Biochemist: The target is an HPt domain-containing protein from Pseudomonas.

Target sequence: MDRRGLQAPPEAVALAGMAADDGMLQAVHGASTLPLLEVLGRFMDLAGGDEHAARQLIDSVMAYQRKDLELLRDYQQQQDRQAIARLCHKMAGAACVLKYQTLIASCQQLKDISIDGPWPILAKRAQAVEQALLNLMDICSIAIRDNGPIDLGELPREH

Starting minibinder: SRFFDDDEEELLDEAQDFVFFLLDPLRRRINGDGGSGDSSEDRFRRILERLRRSVPDTFRDVFDYFEDNNIFDDDDD

All structures and effects on binding here are computed, not measured. What does the binder mutation R29->L do?

Structural biologist: R29, in the binder's first helix, hydrogen-bonds to target H52 and rests against Q56. With leucine, predicted binding is reduced, and no reliable placement emerges. This polar patch probably prefers a partner that can hydrogen-bond.

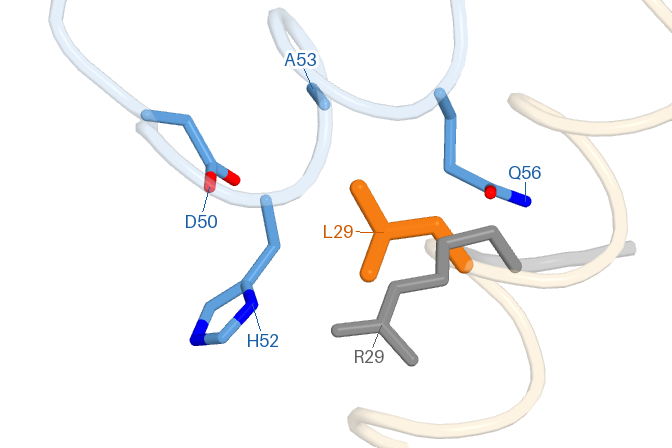
R29->L overlaid on the template's pose near target H52 and Q56, with the old side chain gray, the new one orange and target residues blue. Throughout, dashed lines are the polar contacts of just the one model drawn; the text goes by what most predictions agree on, which may be fewer bonds.

Biochemist: And L11->Q, in the same helix?

Structural biologist: L11 lies against target A92 and G93. Glutamine is computed to be unfavorable, leaving the pose uncertain. An amide likely gains too little on that small nonpolar surface to repay shedding its water.

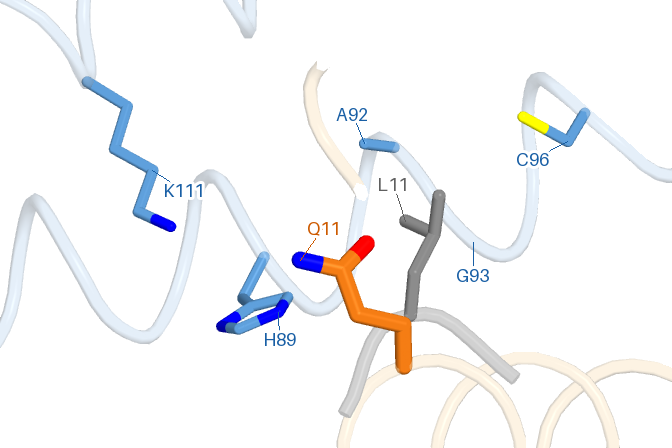
L11->Q beside target H89, A92 and G93.

Biochemist: What about P25->L?

Structural biologist: This first-helix proline only grazes target Q56 and S60. Predicted binding is weaker. There is no dependable pose to inspect, but a bulky, greasy side chain may suit those polar neighbors poorly.

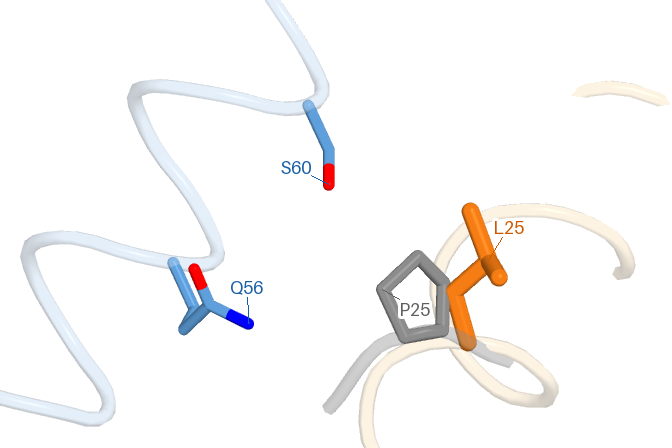
P25->L overlaid on the template's pose, with target Q56 and S60.

Biochemist: How does F3->M fare?

Structural biologist: F3, in the binder's opening loop, touches target A92 and Q108. Predicted binding is essentially unchanged, so F3 stays. Methionine meets target I104 instead, perhaps trading one modest contact for another.

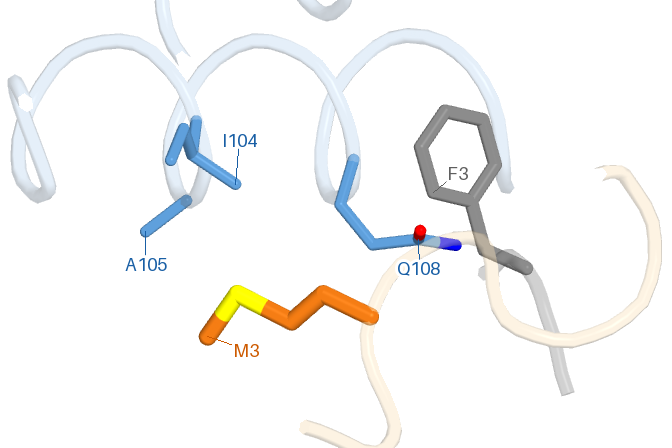
F3->M near target I104, A105 and Q108, with the old binder laid onto the new pose.

Biochemist: What if E10->S, L26->M and F59->K come together?

Structural biologist: In the first helix, E10 touches target H89, and L26 meets A53, Q56 and L57; loop residue F59 contacts target C96. The combination is predicted to diminish binding. The mutant cannot be placed with confidence, and no single mutation can be blamed.

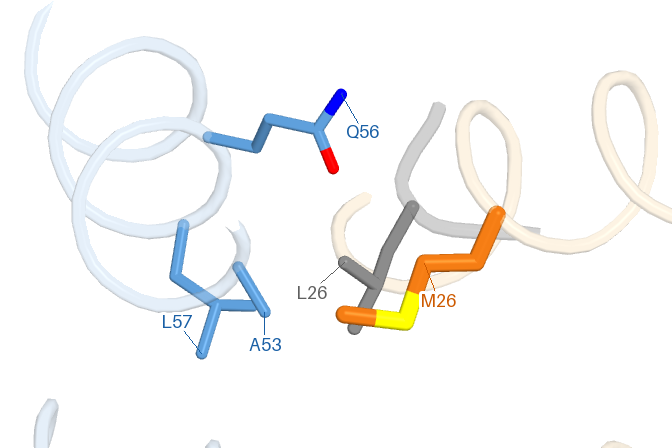
L26->M with target A53, Q56 and L57.

Biochemist: And E14->D?

Structural biologist: E14 reaches from the first helix to target H89 and K90. The change is computed to be about neutral and is not kept. Aspartate retains both neighbors and hydrogen-bonds to the K90 backbone, while binder F3 loses target Q108, so the effects may cancel.

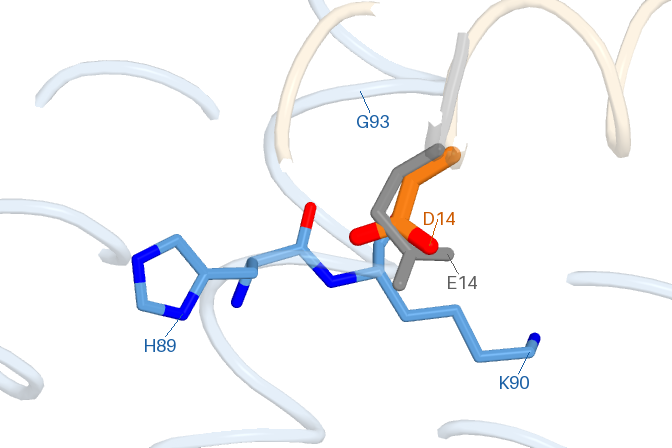
E14->D alongside target H89 and K90.

Biochemist: What happens with V19->Q?

Structural biologist: V19, midway along the first helix, sits against target V97. Predicted binding is much weaker, with no trustworthy pose. Putting a longer, polar side chain into a hydrophobic contact is the likely cost.

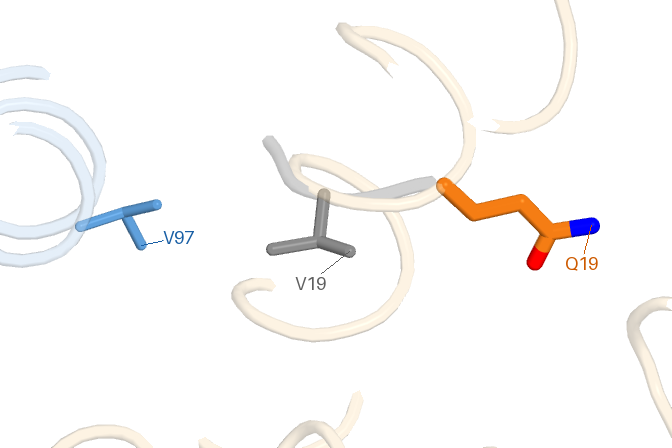
V19->Q overlaid on the template's pose beside target V97.

Biochemist: And with L51->F?

Structural biologist: L51, in the second helix, touches target L46. Predicted binding is greatly improved, and this mutant becomes the template. Phenylalanine reaches both L46 and L57, while binder F59 moves from target C96 to V97. The larger ring probably fills hydrophobic space that leucine leaves open.

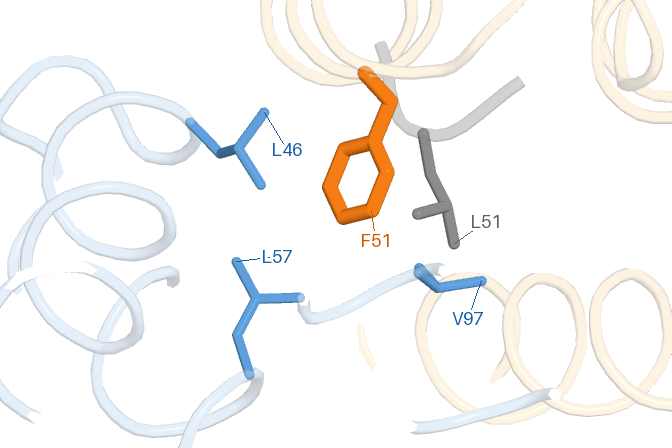
L51->F among target L46, L57 and V97.

Biochemist: What does R29->E do on that template?

Structural biologist: Here R29 hydrogen-bonds to target H52 and Q56. Predicted binding is about the same, so arginine remains. The binder shifts, and glutamate touches and hydrogen-bonds to H52. That suggests polarity matters more here than the sign of the charge.

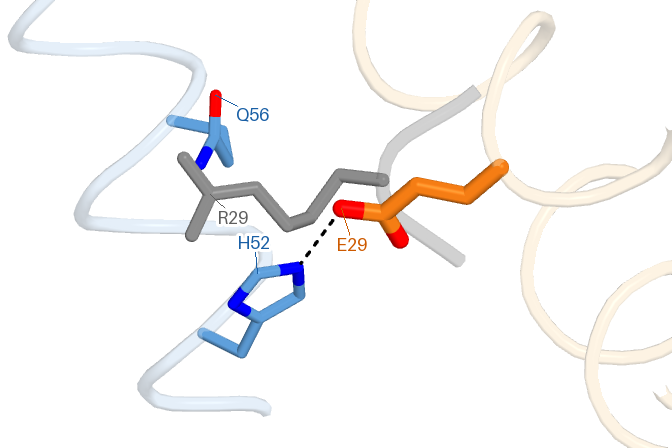
R29->E facing target H52 and Q56.

Biochemist: How about L11->I, F21->R and R29->N together?

Structural biologist: L11 now touches target A92, first-helix F21 lies against target S60 and Y64, and R29 bonds as before. The set is computed to be roughly neutral and is not adopted. Isoleucine adds H89 to the A92 contact, arginine keeps only Y64, and asparagine hydrogen-bonds to Q56. Gains could be masking losses.

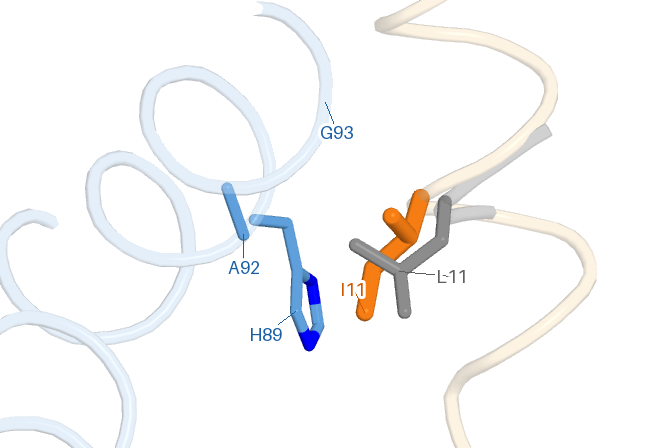
L11->I next to target H89, A92 and G93.

Biochemist: What about P25->N?

Structural biologist: The proline still just brushes target Q56 and S60. Asparagine is predicted to boost binding and joins the template. It hardly reaches S60, but the binder resettles: F18 gains target V61, L22 trades target S60 for L57, R29 forms a salt bridge with target D59, and R50 leaves target L46. Replacing proline with a small polar residue may let the helix sit better while suiting its polar surroundings, as leucine would not.

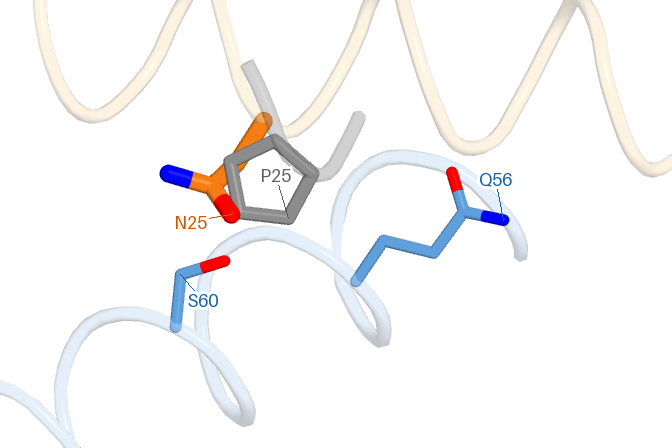
P25->N near target Q56 and S60.

Biochemist: And L11->I, R29->Q and D33->E?

Structural biologist: L11 contacts target A92, R29 touches target Q56 and pairs with D59, and D33, late in the first helix, has no steady partner. Predicted binding is stronger, and all three enter the template. I11 spans H89 and A92, Q29 rests on Q56, and E33 hydrogen-bonds to target H52 and Q56. Binder N25 also gains a hydrogen bond to target S60. Glutamate's extra reach may help, though no mutant isolates it.

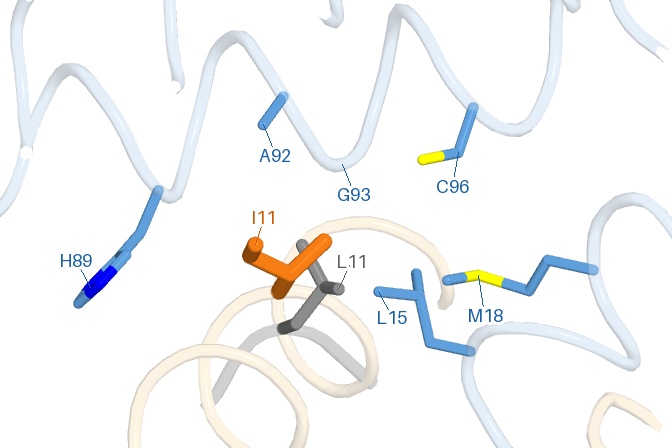
L11->I with target H89, A92, G93 and C96.

Biochemist: What comes of S1->Y, F3->K and A15->T?

Structural biologist: In the opening loop, S1 has no lasting contact and F3 touches target Q108; first-helix A15 sits on target G93. This mutant is computed to be strongly unfavorable. Neither Y1 nor K3 holds the target, while T15 stays on G93. The pose shifts, and although binder L22 gains target V61, D7 loses its hydrogen bond to target H89, E10 leaves H89, and I11 leaves target A92. Threonine's branch might wedge the helices apart, but its effect cannot be separated from the others.

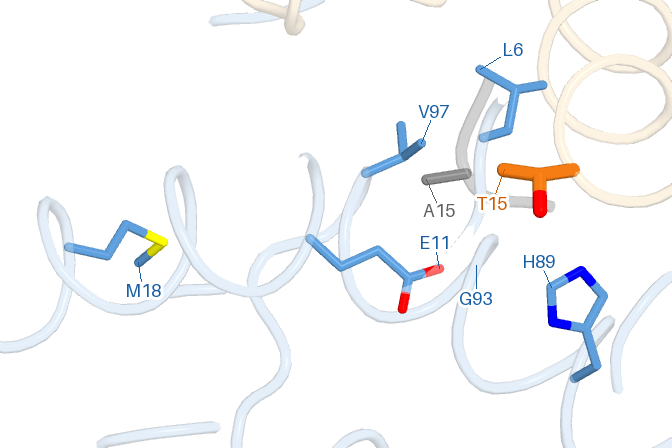
A15->T near target H89, G93 and V97.

Biochemist: And E14->Q, R43->S and F59->I?

Structural biologist: E14 touches target H89 and K90, second-helix R43 forms a salt bridge with target D50, and F59 leans on target V97. Predicted binding is reduced. Q14 keeps its neighbors, but S43 has no stable partner, I59 only skims V97, and binder E33 loses its bond to target Q56. The missing salt bridge and looser packing could both contribute.

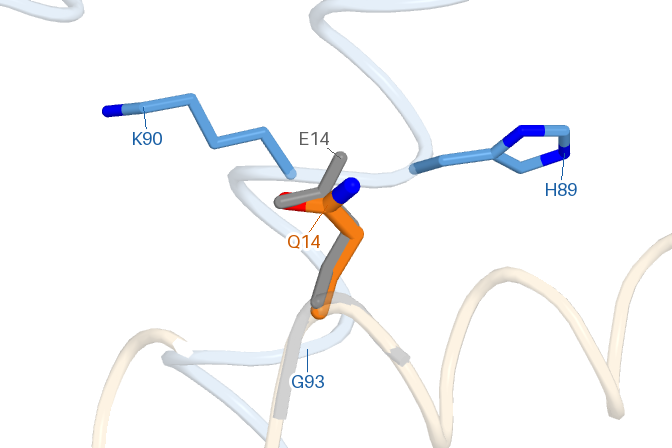
E14->Q beside target H89 and K90.

Biochemist: How does I11->N fare?

Structural biologist: I11 lies against target H89 and A92. Asparagine is predicted to diminish binding. It hydrogen-bonds to H89 in a shifted pose but gives up the packing. Together with the glutamine mutant, this suggests the position needs a hydrophobic side chain.

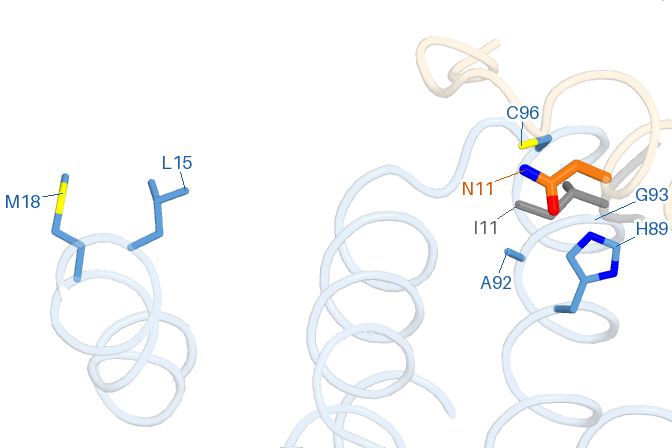
I11->N with target H89, A92 and G93.

Biochemist: And F3->L?

Structural biologist: F3 contacts target Q108. Predicted binding is practically unchanged, and the template stands. The binder shifts and leucine finds no steady partner, so the ring's contact probably contributes little.

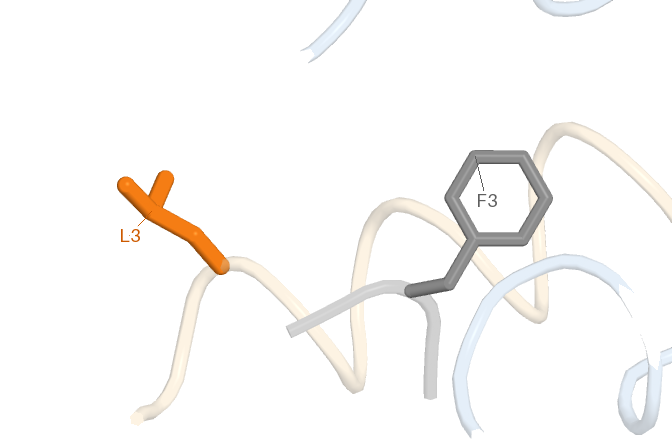
F3->L with the old binder laid onto the new pose and no target residue close enough to draw.

Biochemist: Which design comes out best overall?

Structural biologist: The one carrying L11->I, P25->N, R29->Q, D33->E and L51->F. Its predicted binding is much stronger than the starting design's, and its interface is modelled with confidence.

Its sequence: SRFFDDDEEEILDEAQDFVFFLLDNLRRQINGEGGSGDSSEDRFRRILERFRRSVPDTFRDVFDYFEDNNIFDDDDD

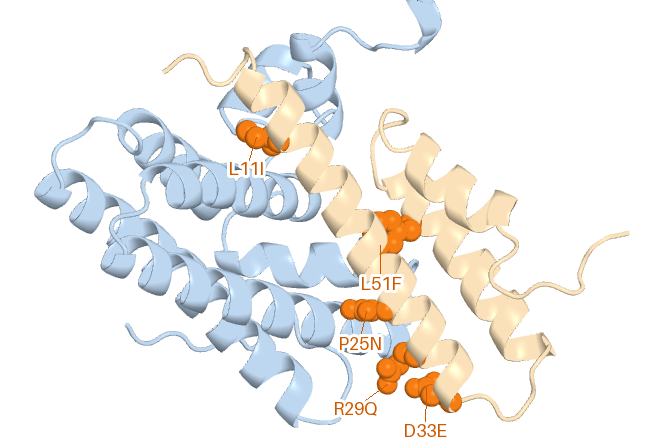
The final complex, with the target pale blue, the binder pale orange and side chains that differ from the start as orange spheres.

Biochemist: So what does this target want from a binder?

Structural biologist: The predictions favor a hydrophobic center with polar edges. The clearest gain is an aromatic ring at binder position 51, spanning target L46 and L57. They also favor leucine or isoleucine at 11 against target A92, and a nonpolar residue at 19 against target V97. Binder F18, never varied, contacts target V61, Y64, A94, V97 and L98.

Along target H52, Q56 and S60, they favor polar binder residues: asparagine at 25, a hydrogen-bonding side chain at 29, and possibly glutamate at 33. A small residue at 15, phenylalanine at 59 and the salt bridge from R43 to target D50 seem worth keeping, though that evidence comes from combined mutations. Binder position 3 tolerates other hydrophobic residues, and 14 accepts either acid. The choices to avoid are amides at 11 or 19, and leucine at 25 or 29.